# Mutating a nanobody against a DUF5615 protein

The target was a DUF5615 domain-containing protein from a Chloroflexota bacterium.

Target sequence (possibly one domain of the protein): MAAARLLLDAHIPKAVGEGLSRLGVAAVSVADWRGGDLRAADDATLLHAAAAEALVLVTFDLRTIPVLLKEWAETGQRHAGVVLVDDRTLRSGDVGPLVRALAGLVADVSADWTDRVVFLRKADPT

Starting nanobody, numbered sequentially along the chain: QVQLVETGGGLVQPGGSLRLSCTASGFTLRYFDTTWYRQAPGKQRELVAVINAQGGKTNYTDSVRGRFTISRDNTKNMVYLQMNSLKPEDTAVYYCNVAGGSSWGQGTQVTVSS

Co-folded model of the target and the binder:
Amino acid sequence: MAAARLLLDAHIPKAVGEGLSRLGVAAVSVADWRGGDLRAADDATLLHAAAAEALVLVTFDLRTIPVLLKEWAETGQRHAGVVLVDDRTLRSGDVGPLVRALAGLVADVSADWTDRVVFLRKADPT
Amino acid sequence: QVQLVETGGGLVQPGGSLRLSCTASGFTLRYFDTTWYRQAPGKQRELVAVINAQGGKTNYTDSVRGRFTISRDNTKNMVYLQMNSLKPEDTAVYYCNVAGGSSWGQGTQVTVSS
């Protein structure tokens, strides 16, 4: 199994991607991915593009993405994984906590992210 | 918006069986690793059984291994907990949730009483 590669939606601060990189986690922001071509793309376009490139989409969008995923389940569409972030659990400005939570979530390189969706939880205190 | 719905609880004698069902309102379970939890009075909620989104991997807390079976039916968008050889210490409210979910349903009461 290859390590998960993360696609961070545009609302996630750039510092989160930088923190993940320092921990050896492959992550790219929508703002920079493919030269920024998808910066203004709607959520359906972004979800399709992430699926095609085998990227795990990380998003705060609990309105549109869950609805799209329900539609995808009904039509049998495949994706490469989605991490849903509830801003009541971790806010977009919580850079350190986000980095720790995402790094912890993908630390198991044997996990199969194909067609898998999770809600991001805070990392355990150590 | 996201709401888990648990059913199938009841009162049963020791040694009996129950089948719990889990579904979701407002989203699909199809892509989620799903976990059954239970909470006895005065105790913390504890993990009972896990099934991965793909359906091929399961895990159980030691006290239920060999007695409980978690399963899923993608055609019905349901996750189940088959509970056999029930014991009084299995008495609890049972909850299901998805990986990382922080929203909880009402749960379903299981009471094992002689």

Nothing here was measured: every structure and every effect on binding is a prediction.

Step 1. Summary for V98N+S102L: a large predicted setback against the reference, meaning the best design so far, here the starting nanobody. Both positions lie in the binder's CDR3. Val98 had packed against Phe119 on a target strand, while Ser102 only grazed the target's Asp86 and Thr89. The variant could not be placed on the target with confidence. A polar amide may be a poor partner for an aromatic ring, but the leucine could also have been responsible.

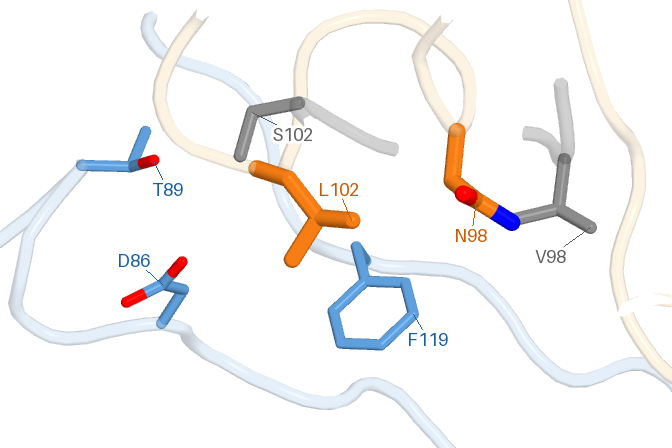
V98N+S102L near the target's Asp86, Thr89 and Phe119, with old side chains in gray, new ones in orange and target residues in blue. Dashes in these pictures mark polar contacts in a single prediction; the discussion ignores those that don't recur across predictions.

Step 2. G100D rendered the binder much less sticky toward the target in the prediction. Gly100, in CDR3, had lightly touched the target's Phe119 and Arg121. An aspartate might in principle pair with that arginine, yet no reliable complex emerged. Glycine takes up little room and allows backbone shapes that other residues resist, and the loop may have depended on either property.

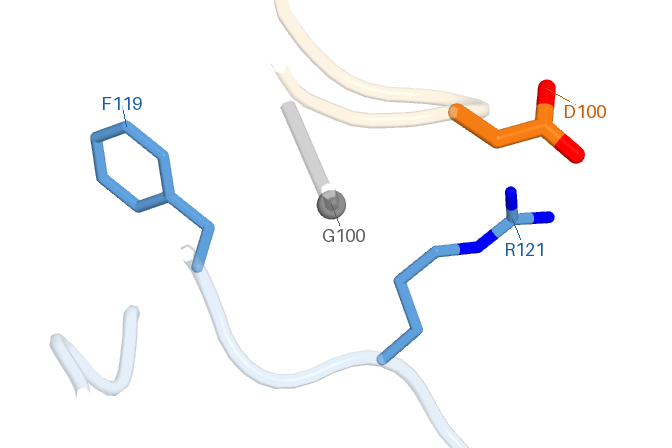
G100D laid onto the earlier design's pose, beside the target's Phe119 and Arg121.

Step 3. With Y31N, predicted binding worsened sharply. The binder's Tyr31, in CDR1, had packed against the target's Leu69, Ala73, His79, Asp115 and Val117. It also hydrogen-bonded to the backbone of Ala73 and Gln77, and its own backbone paired with that of Val117. The asparagine variant had no dependable pose. The likely reason is that a short polar side chain could not fill the space between the target's helix and strand as a ring did.

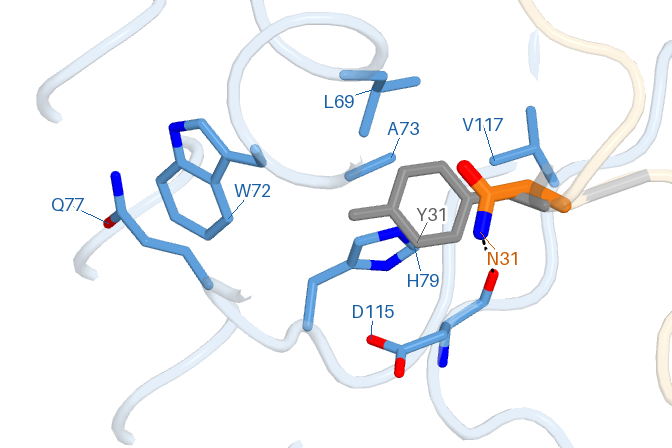
Y31N among the target's Leu69, Trp72, Ala73, Gln77, His79, Asp115 and Val117.

Step 4. Model output for V98G+G101A: severely impaired binding. In CDR3, the first mutation removed the valine side chain that rested on the target's Phe119. The second added a methyl group where Gly101 had only brushed the same ring. The resulting pose was too uncertain to read. Lost hydrophobic packing would fit both this step and step 1, although neither changed Val98 alone.

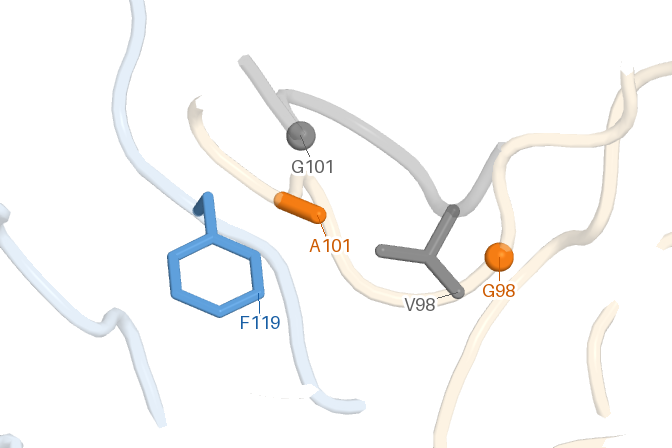
V98G+G101A laid onto the earlier design's pose, next to the target's Phe119.

Step 5. Predicted binding by the G100L+S102Y variant trailed that of the reference by a wide margin. Two small CDR3 residues became bulky ones: Gly100, at the edge of the target's Phe119 and Arg121, and Ser102, just within reach of its Asp86 and Thr89. No convincing pose was found. Such light contacts need not mean spare room, and either mutation may have crowded or reshaped the loop.

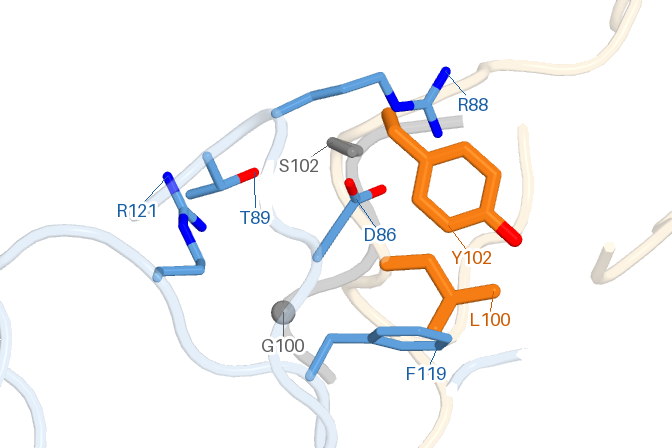
G100L+S102Y laid onto the earlier design's pose, with the target's Asp86, Arg88, Thr89, Phe119 and Arg121.

Step 6. R30T+G100R was a heavy loss for predicted binding. Arg30, in the binder's CDR1, had leaned on Ala73 of the target helix, and threonine has far less reach. In CDR3, the new arginine put a positive charge at a position near the target's Arg121. Repulsion is conceivable, but aspartate had failed there too, so losing the glycine is the simpler suspect. With two mutations and no trustworthy pose, the cause stayed open.

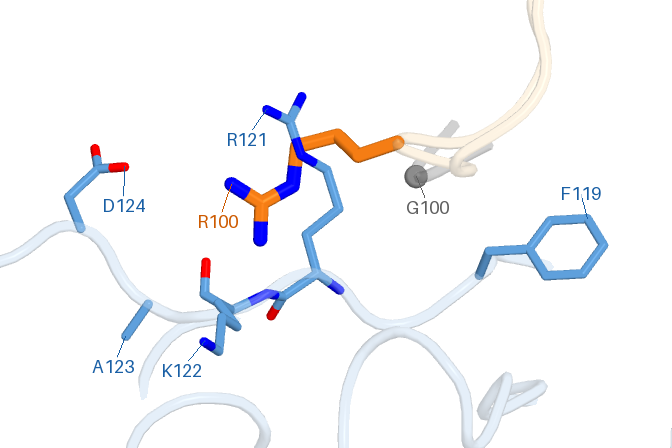
G100R laid onto the earlier design's pose, near the target's Phe119, Arg121, Lys122, Ala123 and Asp124.

Step 7. Summary for G26S+Y31F: a large predicted improvement. In CDR1, Gly26 had made no steady contact, and Ser26 just reached the target's Lys70. Without the tyrosine hydroxyl, the binder's Phe31 gave up the hydrogen bonds to the backbone of the target's Ala73 and Gln77. It kept all its packing partners and the backbone bond with Val117, and added packing against Trp72. The binder's Arg30 also gained a salt bridge to the target's Asp115. A plain ring may suit this largely hydrophobic site better, though neither mutation was tested alone. Both were carried forward in the new reference.

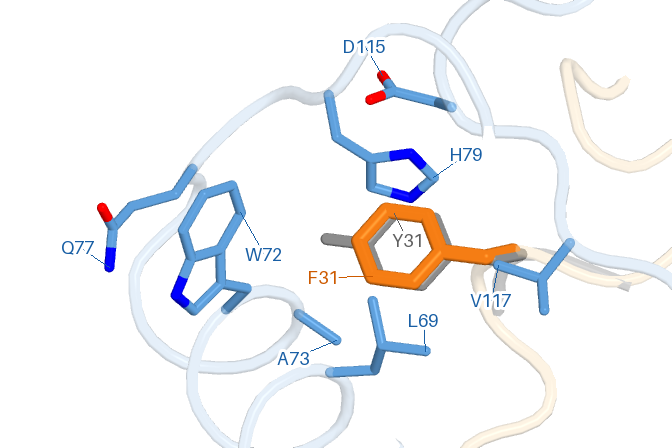
Y31F surrounded by the target's Leu69, Trp72, Ala73, Gln77, His79, Asp115 and Val117.

Step 8. R30Y left the binder far less sticky in the model. The binder's Tyr30 packed on the target's Lys70 and Ala73, but a neutral ring could not keep arginine's salt bridge to Asp115, and the pose shifted. The binder's Gln1 now met the target's Arg88, and its Phe27 and Thr28 met Pro66. Meanwhile Thr28 left the target's Ala73, and Phe31 lost the target's Trp72 and His79. The new contacts apparently did not make up for the missing charge pair and a less well seated Phe31.

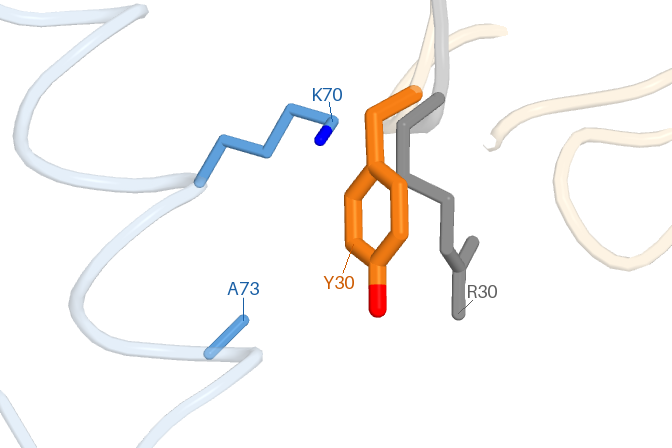
R30Y with the target's Lys70 and Ala73, the old binder laid onto the new pose.

Step 9. When G100Y was introduced, predicted binding fell steeply. The binder's Tyr100 packed against the target's Phe119 and Arg121, which glycine had hardly touched. However, the binder's Phe32 and Ala99 both lost their packing on the target's Val118. This suggests that a side chain at position 100 disturbs its neighbours' fit along the strand, even when it makes contacts of its own.

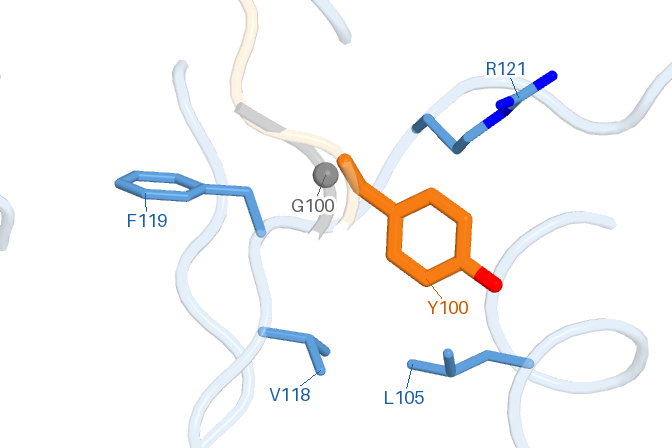
G100Y alongside the target's Leu105, Val118, Phe119 and Arg121.

Step 10. Model output for T28I: greatly impaired binding. Thr28, in CDR1, had rested on both Lys70 and Ala73 of the target helix, whereas isoleucine kept only Lys70. Both residues branch close to the backbone, but isoleucine is larger and has no hydroxyl, so it may have sat less well against the helix. That small change in contacts does not fully explain so large a drop.

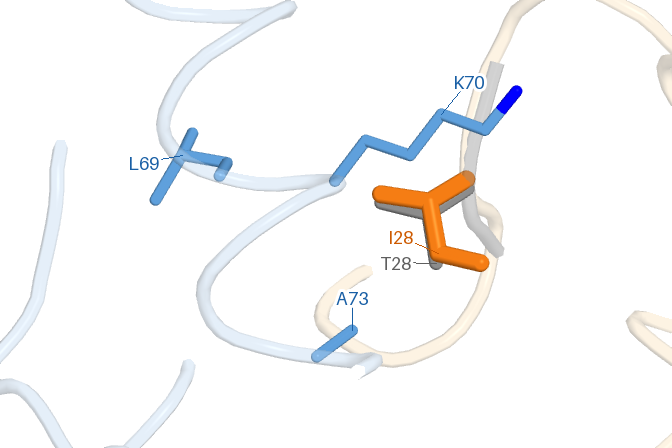
T28I facing the target's Leu69, Lys70 and Ala73.

Step 11. Modelled binding by the R30L variant fell far short of the reference. Leucine offered a hydrophobic surface like the stem of the binder's Arg30, which lay on the target's Ala73, but no charged tip for the target's Asp115. The complex could not be modelled with confidence. Together with the tyrosine result, this suggests that position 30 needed reach and positive charge as well as packing.

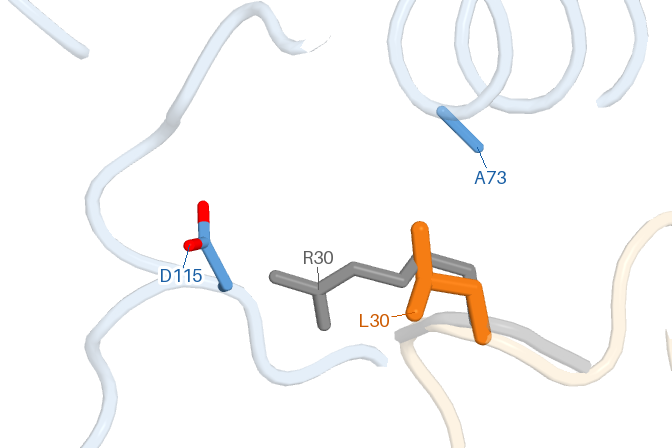
R30L near the target's Ala73 and Asp115.

Step 12. D33N+G101V was a major predicted loss for binding. Asp33, in the binder's CDR1, had formed a salt bridge with the target's Arg116, and asparagine keeps its shape while removing the charge. Valine added a branched side chain to CDR3, where Gly101 had skimmed the target's Phe119. No firm pose resulted, and either the neutralized charge or a stiffer loop could account for that.

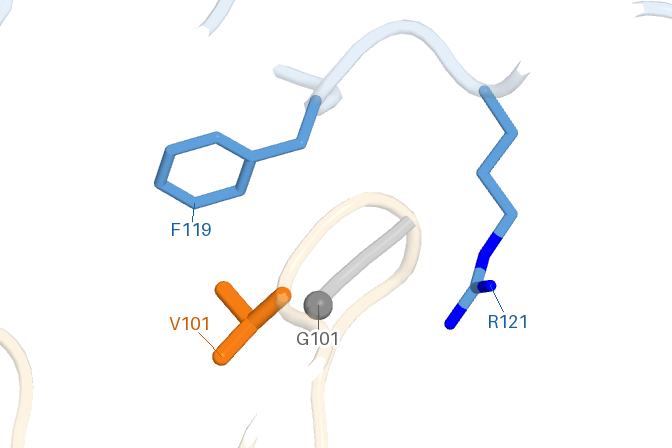
G101V laid onto the earlier design's pose, by the target's Phe119 and Arg121.

Step 13. Summary for F32L: a severe predicted setback. The binder's Phe32, in CDR1, had lain across Val117, Val118 and Phe119 of the target strand. Leucine is also hydrophobic, but the variant found no credible position on the target. Covering that stretch probably takes the broad, flat face of an aromatic ring.

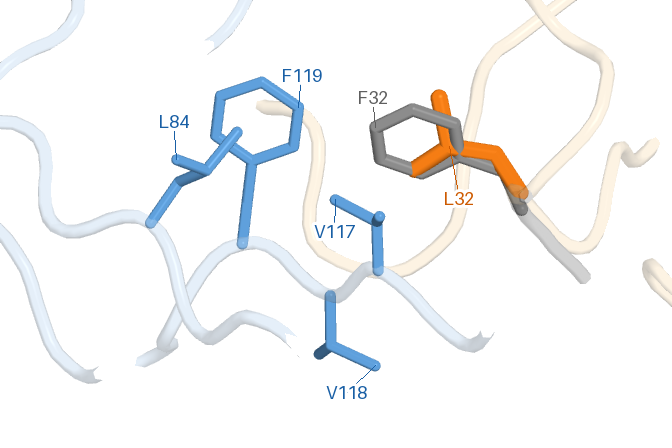
F32L with the target's Leu84, Val117, Val118 and Phe119.

Step 14. F27P made the binder much less sticky by prediction. Phe27, in CDR1, had packed on the target's Phe119, while proline contacted the target's Lys70 and Glu74 instead. The binder's Thr28 traded the target's Ala73 for Leu69, and the salt bridge from the binder's Arg30 to Asp115 disappeared. Proline removed an aromatic ring and restricted the backbone, which plausibly pulled the neighbouring residues out of line.

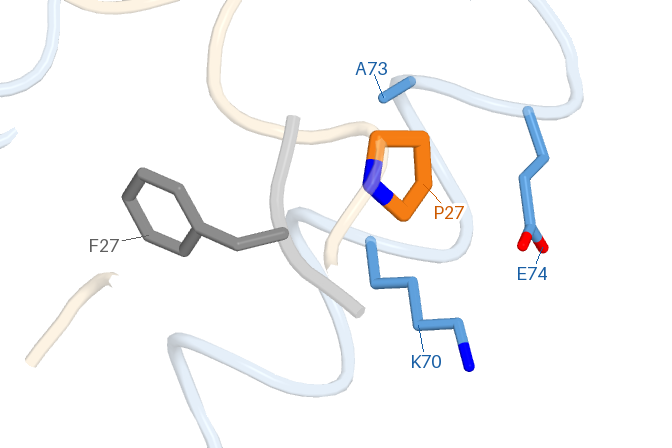
F27P with the target's Lys70, Ala73 and Glu74, the old binder laid onto the new pose.

Step 15. With Q54T, predicted binding held about level. Gln54, in the binder's CDR2, had hydrogen-bonded to the backbone of the target's Asp112 and Thr114, and the shorter threonine made no lasting contact. Those bonds seem to have been worth little, perhaps because water can satisfy such polar groups equally well. The reference kept Gln54.

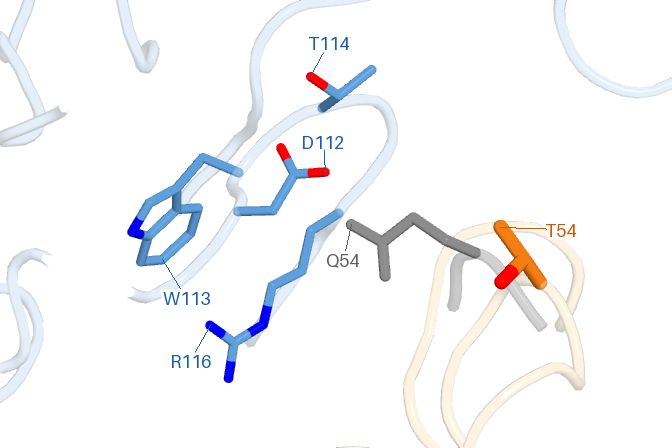
Q54T near the target's Asp112, Trp113, Thr114 and Arg116.

Step 16. Model output for T28Y+G101E: strongly impaired binding. A large ring replaced the binder's Thr28, which had fitted against the target's Lys70 and Ala73, and a charged side chain replaced Gly101 beside the target's Phe119. The placement of the variant was unreliable. Crowding at the helix would agree with the isoleucine result, but the glutamate may have contributed as much.

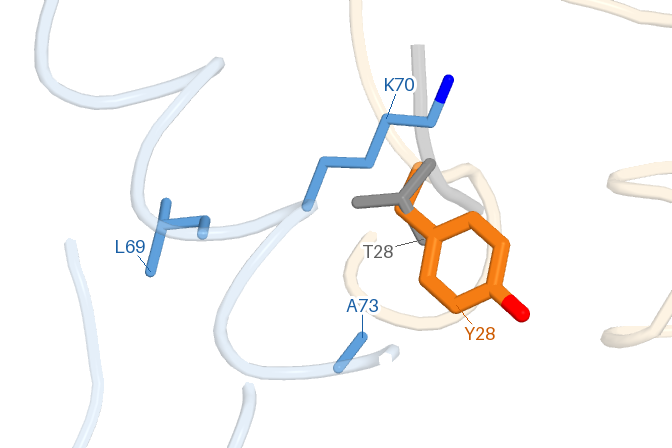
T28Y beside the target's Leu69, Lys70 and Ala73.

Step 17. Predicted binding by the A53L variant far surpassed that of the reference. Ala53, in CDR2, had made only glancing contact with the target's Asp115 and Arg116, and leucine packed against both. Charged residues have nonpolar carbons too, and the longer side chain probably covered these while the binder's Arg30 and Asp33 kept their salt bridges to the tips. The binder's Gln54 lost its hydrogen bond to the backbone of the target's Thr114, which step 15 had suggested was dispensable. A53L was carried into the new reference.

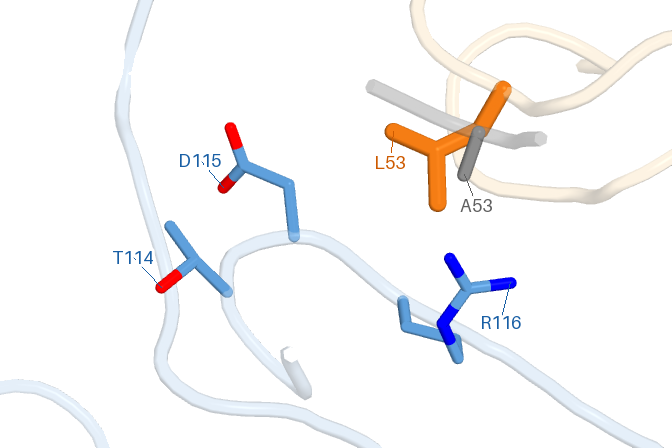
A53L with the target's Thr114, Asp115 and Arg116.

Step 18. D33E+G100I was a large loss for predicted binding. Glutamate kept the charge that the binder's Asp33 presented to the target's Arg116, but held it one carbon farther out. Isoleucine added bulk in place of Gly100, near the target's Phe119 and Arg121. No well-defined complex came out. Replacing Gly100 had already been costly on its own, so this step could not show whether glutamate was tolerated.

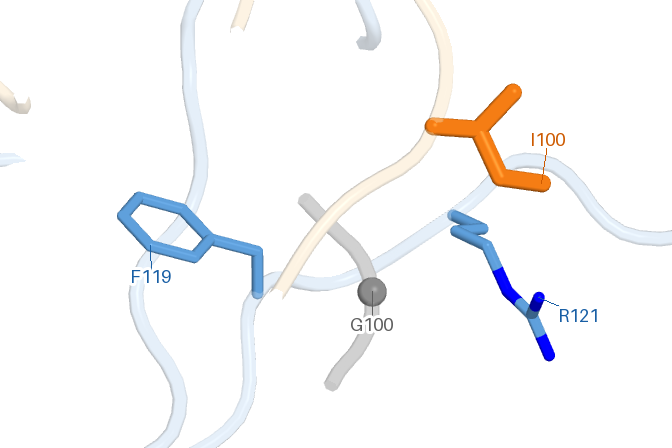
G100I laid onto the earlier design's pose, close to the target's Phe119 and Arg121.

The best design overall came from step 17 and carried G26S+Y31F+A53L. It was predicted to bind far better than the starting nanobody, with a confidently modelled interface.

Final sequence: QVQLVETGGGLVQPGGSLRLSCTASSFTLRFFDTTWYRQAPGKQRELVAVINLQGGKTNYTDSVRGRFTISRDNTKNMVYLQMNSLKPEDTAVYYCNVAGGSSWGQGTQVTVSS

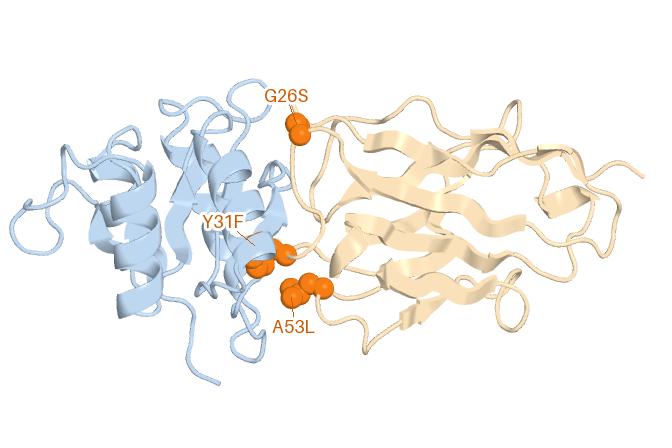
The whole final complex, with the target in pale blue, the binder in pale orange and the side chains that differ from the start as orange spheres.

The predictions favor a binder that covers the target's strand from Arg116 to Phe119 and the neighbouring helix. CDR1 carried much of that interface. It did best with an aromatic ring at position 31, among the target's Leu69, Trp72, Ala73, His79 and Val117, and phenylalanine there, together with Ser26, outdid the original pair. The binder's Phe32 lay along the strand, and its small Thr28 fitted against the helix. The binder's Val98 and framework Val2 packed on the target's Phe119, while the backbones of its residues 31 and 99 hydrogen-bonded to the target's Val117 and Phe119.

At the target's Asp115 and Arg116, the predictions favor opposite charges from the binder's Arg30 and Asp33, with a leucine at position 53 packed alongside. The evidence is firmer for Arg30, since Asp33 was never changed alone. The hydrogen bonds from the binder's Gln54 appeared optional.

The models argue against giving up the binder's rings at 31 and 32, or putting proline at 27, a bulkier residue at 28 or an uncharged one at 30. They also favor keeping glycine at 100, where even a tyrosine that gained contacts lowered predicted binding. Positions 98, 101 and 102 were changed only in pairs of mutations, but every such variant fared much worse, so the predictions favor leaving CDR3 with its valine and its small, flexible residues.